The target is a DUF424 family protein from Nitrososphaerota, possibly a single domain of it: MHVEQNRQSRRLMSEEYAVRKMLYKGSLMVNICDKELLGRTLKEGELEVNISKDYFYEQLMDKEGIIALLKECSIANLVGEKTIENALRLKLASELSIRRIDNVPFLMIFKFTSGY

The starting design is an antibody Fv: VH: EVQLAESGGGLVQPGGSLRLSCAASGFTSSDDFMHWVRQVTGNGLEWVSTIFIGGFTSYSDSVKGRFTVSRENAKNALFLQINGLRAGDTAVYYCARDRVTGDTPLDLWGRGTLVTVSS VL: DIQMTQSPSSLSASLGDRVTITCRASQTIYNKLNWYQQKPGKAPKLLIYGASSLQIGVPSRFSGSGSGTDFTLTISSLQPEDFATYYCQQSANPAPLTFGQGTRLEIK

Here is the predicted structure of the unmutated complex.
Amino acid sequence: MHVEQNRQSRRLMSEEYAVRKMLYKGSLMVNICDKELLGRTLKEGELEVNISKDYFYEQLMDKEGIIALLKECSIANLVGEKTIENALRLKLASELSIRRIDNVPFLMIFKFTSGY
Amino acid sequence: EVQLAESGGGLVQPGGSLRLSCAASGFTSSDDFMHWVRQVTGNGLEWVSTIFIGGFTSYSDSVKGRFTVSRENAKNALFLQINGLRAGDTAVYYCARDRVTGDTPLDLWGRGTLVTVSS
Amino acid sequence: DIQMTQSPSSLSASLGDRVTITCRASQTIYNKLNWYQQKPGKAPKLLIYGASSLQIGVPSRFSGSGSGTDFTLTISSLQPEDFATYYCQQSANPAPLTFGQGTRLEIK
Repeated sequence: MHVEQNRQSRRLMSEEYAVRKMLYKGSLMVNICDKELLGRTLKEGELEVNISKDYFYEQLMDKEGIIALLKECSIANLVGEKTIENALRLKLASELSIRRIDNVPFLMIFKFTSGY
Repeated sequence: EVQLAESGGGLVQPGGSLRLSCAASGFTSSDDFMHWVRQVTGNGLEWVSTIFIGGFTSYSDSVKGRFTVSRENAKNALFLQINGLRAGDTAVYYCARDRVTGDTPLDLWGRGTLVTVSS
Repeated sequence: DIQMTQSPSSLSASLGDRVTITCRASQTIYNKLNWYQQKPGKAPKLLIYGASSLQIGVPSRFSGSGSGTDFTLTISSLQPEDFATYYCQQSANPAPLTFGQGTRLEIK
């Protein structure tokens, strides 16, 4: 009982990322954000963006899980400091490609799509 | 019944601004990638910008810093704010749908709106 | 960016002719090549996607072939309504979208 509760609590604490996987023309596209950003509405001037569960959430994943997805995907849509740090460490994009909206970083990565 | 309709084009002086609109009907445009593509009379097609799902945007190098694409989901519409206009921006501007959940690219186009920059 | 080069830039043909237009990509795009038809004053119309798949409502005299960097659009027996400008376009990278410069097909 207590061992199972402790394992579940550690898993929930380590699952810091909201993830949704999609196919775009047969290529893997991943939408990942820091989980605490889900549902937030960001504003900058006339620009308004909602970090929608419909676009970013099928499941929660830990760091190891999203690193595997970032390596596998053809397209990545990333929101949040923690999420984007993983892509930068993998050298998948430059800091120059980051756009900030209401002080929240956004990064979109297009790899050359592999034909299957 | 499924269609796109562009508006907001017109005659403008160099350095001026316009706001182009693209109204979608018969489908929910926020579920798709939406592109702006322009065409100088008698010439080829040139990609201008894209708005993706989740609020992401991309721009051609020729318009970066001058053009801004946005969505207004409540109106089922997209907009292209075009600033610092030059003679080279004179073109018909199309919006086009690129469905995320289908195999067909750019399967729906509007009829276009003309932007003329006086020289 | 993926450069798309069409050949020829213009072509004169007679009714009933077999017409071939080519498109080359500067790097492999696998099968992610699309063809559009555009008539004067009209928006482009999708003909073929994924190199060889016909869009719904497109006549079977249109066909596409190729993979990698070299692609072909063929019209097997030219009809009066086929006189138009044709564009190829790659969808391997959705931003930037890149188009060929177009091929104008005219009546001889």

No one has measured binding here; every structure and every outcome comes from computational prediction. Numbering runs sequentially along each chain, without an antibody numbering scheme.

The site is built largely from strands, with helix and loop residues around them. In the starting model, heavy-chain CDR-H2 covers a hydrophobic stretch that includes target M22, Y55, F56, V79, F106, M108 and F110. Heavy-chain F33 lies against target Y24 and M29, while CDR-H3 makes polar contacts with target Y24 and K25. The light chain reaches those two residues as well, along with F110 and the target's C-terminal tail. Each mutant is built on, and compared with, the best design up to that point, which I call the working design.

We begin with heavy-chain I53L, in CDR-H2, where the isoleucine rests against target M22 and Y55. The mutant comes out ahead in the prediction and becomes the working design. The leucine keeps Y55 but loses the contact with M22, so the contacts alone do not explain the gain. Moving the branch point away from the backbone may let the loop sit more comfortably.

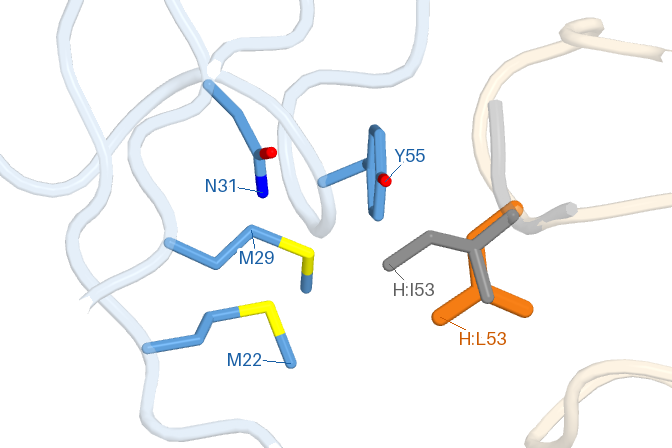
Heavy-chain I53L near target M22, M29, N31 and Y55, with the old side chain in gray, the new one in orange and target residues in blue. Dashes in these pictures mark polar contacts in a single prediction; the description keeps to bonds found in a majority of the models.

Heavy-chain D103P changes a CDR-H3 aspartate that only grazes target K25. Predicted binding is essentially unchanged, and the substitution is not kept. The proline is just as marginal to the interface. Heavy-chain G102 picks up a backbone hydrogen bond to K25, while light-chain Q27 loses one to the backbone of target F112. Despite the nearby lysine, the negative charge here seems to contribute little.

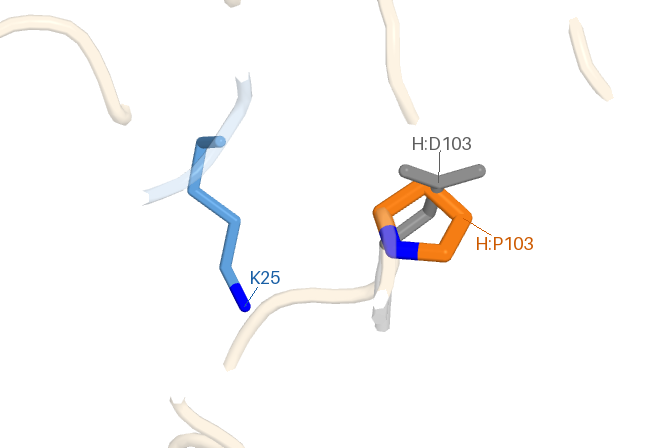
Heavy-chain D103P beside target K25.

In CDR-H1, heavy-chain F33K puts a lysine in place of the ring lying against target Y24 and M29. This mutant falls far behind in the prediction and is dropped. The Fv adopts a different pose, in which the lysine forms a salt bridge with target E95. A charged side chain probably cannot stand in for the ring on that nonpolar surface, and a salt bridge elsewhere does not make up for it.

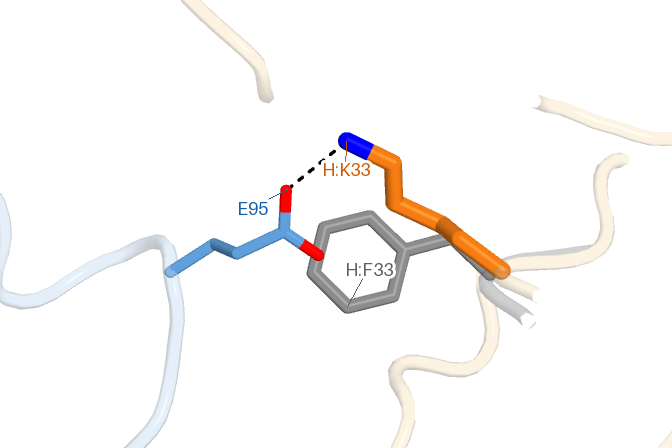
Heavy-chain F33K and target E95, with the earlier binder superposed on the mutant's pose.

Light-chain A92R lengthens a CDR-L3 residue that just brushes target F112. The prediction comes out about level, so the alanine stays. The arginine does lie against F112, but light-chain Y30 loses its own contact with that ring, which suggests that one contact has simply replaced another.

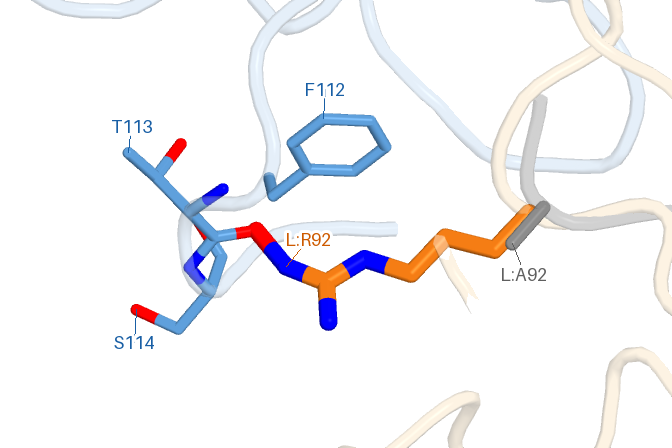
Light-chain A92R with target F112, T113 and S114.

Further along that loop is light-chain P94E. In the working design the proline nestles against target Y24, I75 and F110. Predicted binding is weaker, and the glutamate is discarded. It touches F112 instead of those residues, while light-chain A95 comes away from F110 and light-chain Q27 loses its hydrogen bond to the F112 backbone. Proline likely supplies both a compact nonpolar surface and a fixed turn in the loop, and glutamate offers neither.

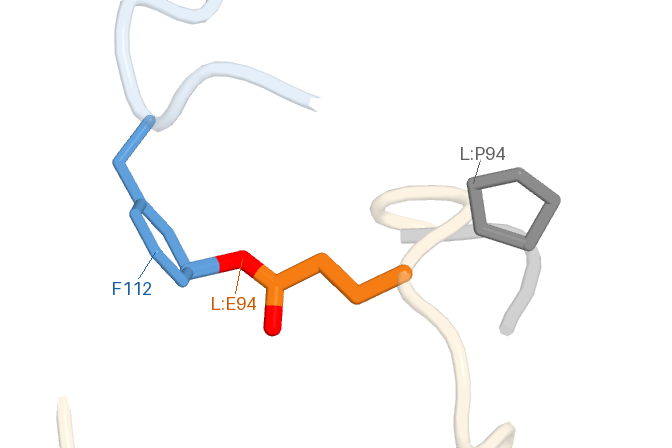
Light-chain P94E and target F112, with the earlier binder superposed on the mutant's pose.

Heavy-chain F56I exchanges an aromatic side chain for an aliphatic one in CDR-H2, where the ring contacts target Y55, F56, N77, V79, F106 and M108. Predicted binding is much weaker, and the phenylalanine stays. Isoleucine reaches only F106 and M108. Heavy-chain L53 gains a backbone hydrogen bond to target N77, but the light chain loses contacts with target F112 and I75. Being hydrophobic is apparently not enough here; the pocket seems to need the reach and flat face of a ring.

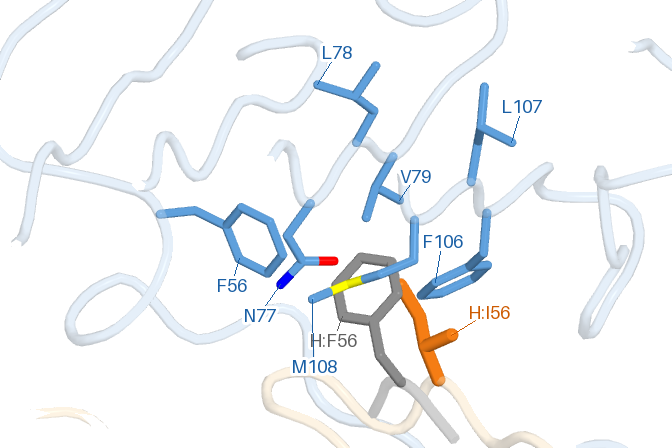
Heavy-chain F56I among target F56, N77, L78, V79, F106, L107 and M108.

With heavy-chain R99H we alter a CDR-H3 residue whose link to target K25 is a backbone hydrogen bond. The prediction hardly moves, and the arginine is retained. Histidine makes the same bond, and heavy-chain G102 adds one to K25. That is what one would expect of a contact that depends little on side-chain identity.

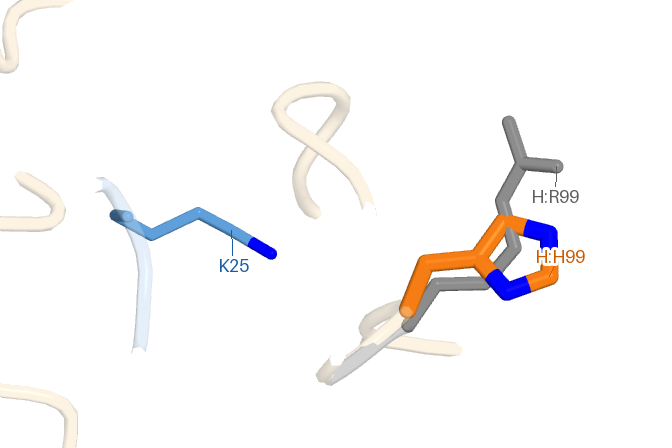
Heavy-chain R99H beside target K25.

The next mutant combines heavy-chain D98R and G102D with light-chain A92W. Heavy-chain D98 lies against target Y24, hydrogen-bonds to it and forms a salt bridge with K25; the glycine and alanine only skim target K25 and F112, respectively. The combination comes out far behind in the prediction, and none of it is kept. The model cannot place the Fv with confidence, so there are no new contacts to read. Reversing the charge facing K25 is an obvious suspect, but the lost glycine or the bulky tryptophan could also be responsible.

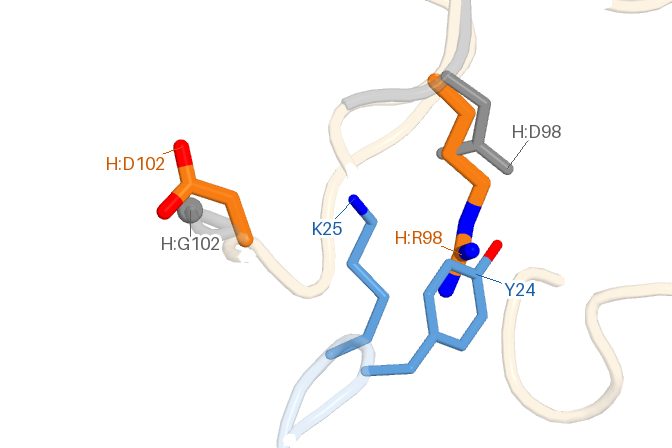
Heavy-chain D98R and G102D near target Y24 and K25, with the mutant superposed on the earlier design's pose.

Heavy-chain F33S tries a small polar residue in place of the ring against target Y24 and M29. Predicted binding is far weaker, and the mutant is set aside. No reliable pose emerges. Serine carries no charge, so the loss of nonpolar bulk may be enough to unsettle the interface.

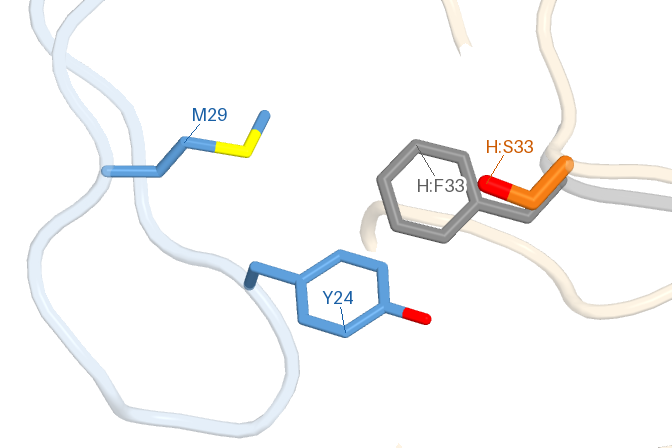
Heavy-chain F33S with target Y24 and M29.

Heavy-chain F33L offers the same two target residues an aliphatic side chain. It comes out behind in the prediction, though by less than lysine or serine, and phenylalanine remains. Leucine holds on to Y24 but not M29, while heavy-chain L53 regains contact with target M22. Taken together, the three substitutions suggest that hydrophobicity does part of the job and that a ring is better able to span both residues.

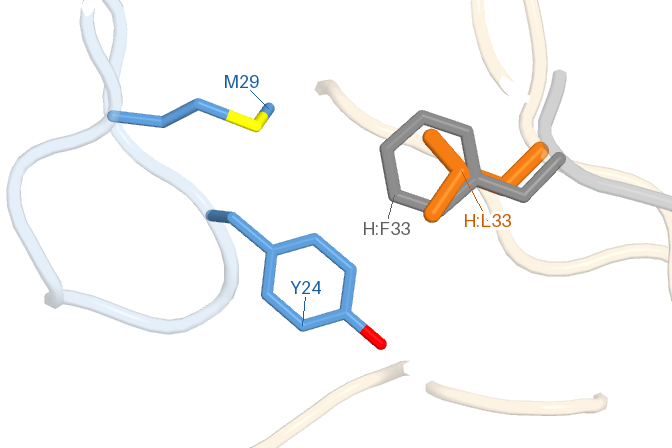
Heavy-chain F33L with target Y24 and M29.

Light-chain P94K places a positive charge where the proline meets target Y24, I75 and F110. The mutant trails the working design by a wide margin in the prediction and is not carried forward. Its placement on the target is uncertain. Since both charges fare worse than proline, the likely problem is a long, flexible, charged side chain in a snug nonpolar spot. Repulsion from nearby target K25 might add to the cost for lysine.

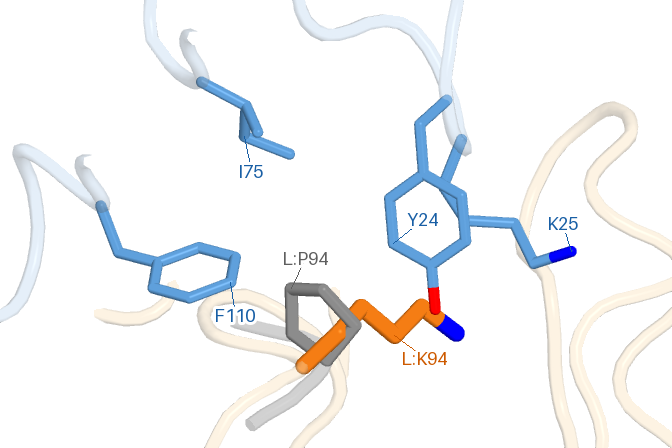
Light-chain P94K near target Y24, K25, I75 and F110, with the mutant superposed on the earlier design's pose.

Heavy-chain S30R and F56Y now arrive together with light-chain S91D. Heavy-chain S30 has no consistent contact with the target, the phenylalanine occupies the pocket by target F106 and M108, and light-chain S91 lightly touches target Y24 and K25. Predicted binding is stronger, and all three substitutions enter the working design.

The arginine forms a salt bridge with target D54 and a backbone hydrogen bond to Y55. The tyrosine lies against target F106, L107 and M108 and hydrogen-bonds to the backbone of S97, while the new aspartate only grazes K25. Heavy-chain L53 gains contact with target M22 and a backbone hydrogen bond to N77, and heavy-chain N73, in the framework, bonds to target Y55. Some packing on target Y24 is lost, as is the bond from light-chain Q27 to target F112. The new polar links on the heavy-chain side are a plausible explanation, but no mutant separates the three substitutions.

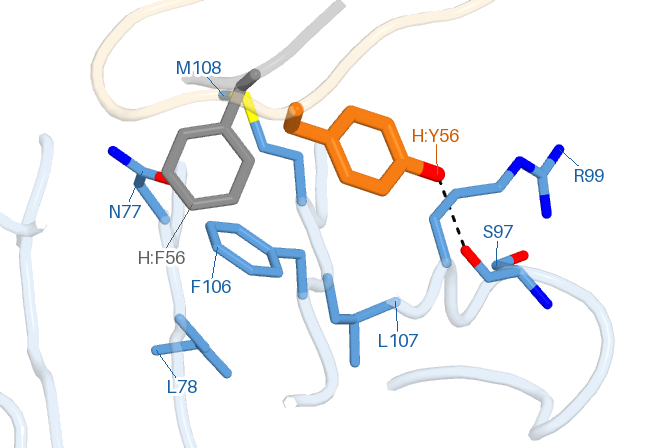
Heavy-chain F56Y among target N77, L78, S97, R99, F106, L107 and M108.

Heavy-chain T104N changes another CDR-H3 residue with a backbone hydrogen bond to target K25. Predicted binding stays about the same, and the threonine is kept. The asparagine makes no lasting contact with the target, so that bond looks dispensable, perhaps because other residues still hold K25.

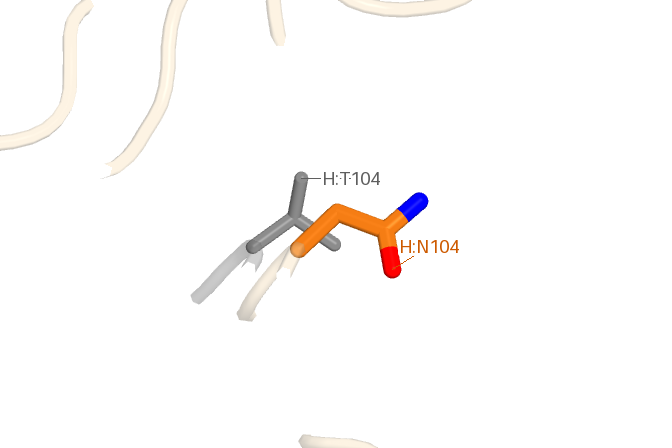
Heavy-chain T104N, with no target residue close enough to be drawn.

Another combination joins heavy-chain F33L, F52L and R99M. The first ring contacts target Y24 and M29, the second contacts M108 and F110, and the arginine has its backbone hydrogen bond to K25. This mutant lands far behind in the prediction and is abandoned. The model finds no convincing pose. F33L was already costly alone, and removing a second ring may compound the loss, though the shares of F52L and R99M cannot be told apart.

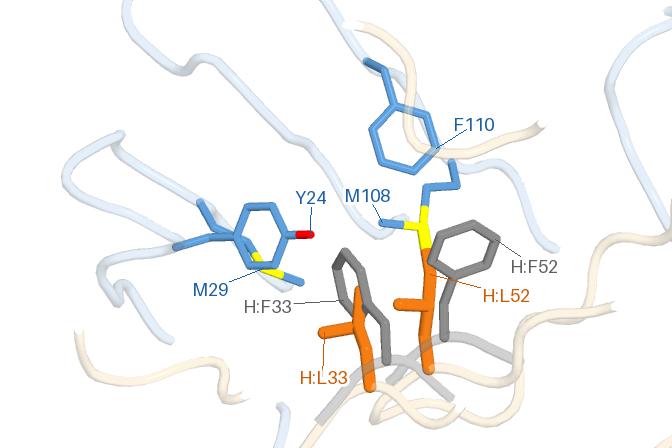
Heavy-chain F33L and F52L with target Y24, M29, M108 and F110.

Back in CDR-H1, heavy-chain D31F replaces an aspartate that scarcely reaches target Y55. The mutant comes out ahead in the prediction and takes over as the working design. The new ring packs against target D54 and Y55. Heavy-chain D98 also recovers its packing on target Y24, and light-chain K32 hydrogen-bonds to the backbone of target K25. The gain probably reflects added buried surface, and perhaps the removal of a negative charge near D54.

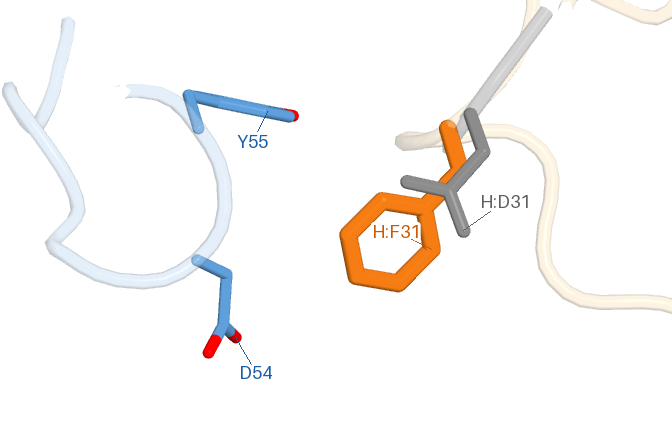
Heavy-chain D31F with target D54 and Y55.

Light-chain A92R is tried again in this background, where the alanine has no steady partner on the target. Once more the prediction shows no real difference, and the alanine stays. The arginine lies against target F112 and hydrogen-bonds to its backbone, while heavy-chain V100 gains a main-chain hydrogen bond with target K25. The added contacts bring no benefit, possibly because F112 sits in a terminal loop that is costly to hold still.

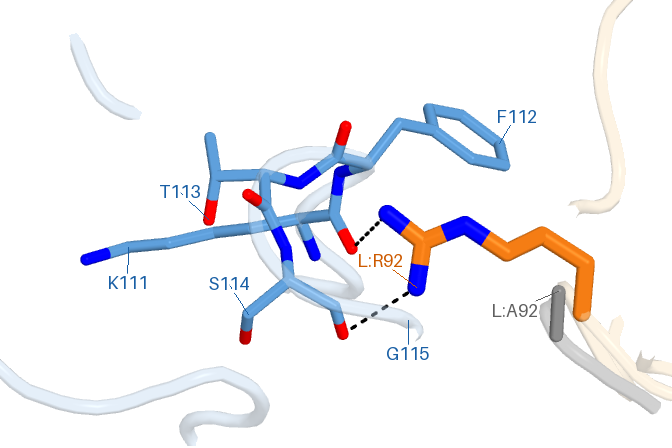
Light-chain A92R along target K111, F112, T113, S114 and G115.

Heavy-chain L53G removes the side chain from a residue that contacts target M22 and Y55 and makes a backbone hydrogen bond to N77. Predicted binding is weaker, so leucine is retained. Glycine keeps only a glancing contact with Y55, and heavy-chain R30 loses its backbone bond to that residue. A new contact between heavy-chain S70 and target L47 does not compensate. The leucine probably both fills space and steadies the neighboring loops.

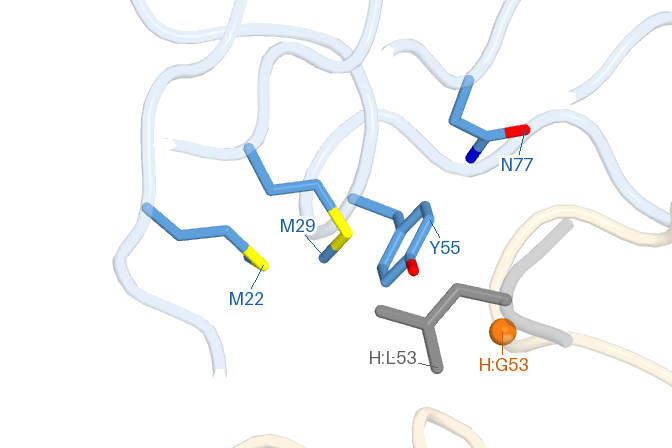
Heavy-chain L53G with target M22, M29, Y55 and N77.

The best design of the run therefore carries heavy-chain S30R, D31F, I53L and F56Y with light-chain S91D. Its predicted binding is far stronger than that of the starting design, and its interface is modelled with confidence.

Its sequence is: VH: EVQLAESGGGLVQPGGSLRLSCAASGFTSRFDFMHWVRQVTGNGLEWVSTIFLGGYTSYSDSVKGRFTVSRENAKNALFLQINGLRAGDTAVYYCARDRVTGDTPLDLWGRGTLVTVSS VL: DIQMTQSPSSLSASLGDRVTITCRASQTIYNKLNWYQQKPGKAPKLLIYGASSLQIGVPSRFSGSGSGTDFTLTISSLQPEDFATYYCQQDANPAPLTFGQGTRLEIK

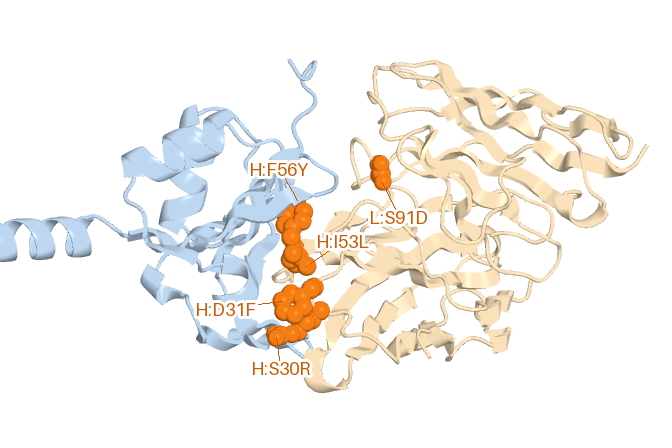
The final complex, with the target in pale blue, the binder in pale orange and side chains that differ from the start as orange spheres.

For this target, the predictions favor aromatic side chains on the hydrophobic face of the strands: phenylalanine at heavy-chain 33 across target Y24 and M29, and a ring at heavy-chain 56 against F106 and M108, where tyrosine can also bond to the S97 backbone. Heavy-chain F52 covers target M108 and F110, though it was never changed alone. Leucine is preferred at heavy-chain 53, and proline at light-chain 94. Beside target D54 and Y55, the models favor phenylalanine at heavy-chain 31, and an arginine at heavy-chain 30 supplies a salt bridge, although its own contribution was not isolated. The same caution applies to heavy-chain D98, the acidic partner of target K25.

The substitutions tried singly at heavy-chain 99, 103 and 104 and light-chain 92 make little predicted difference, even when they add contacts. What the predictions advise against is replacing the rings at heavy-chain 33 and 56 with smaller or nonaromatic residues, stripping the side chain from heavy-chain 53, and putting a charge at heavy-chain 33 or light-chain 94, where the target presents a largely nonpolar surface.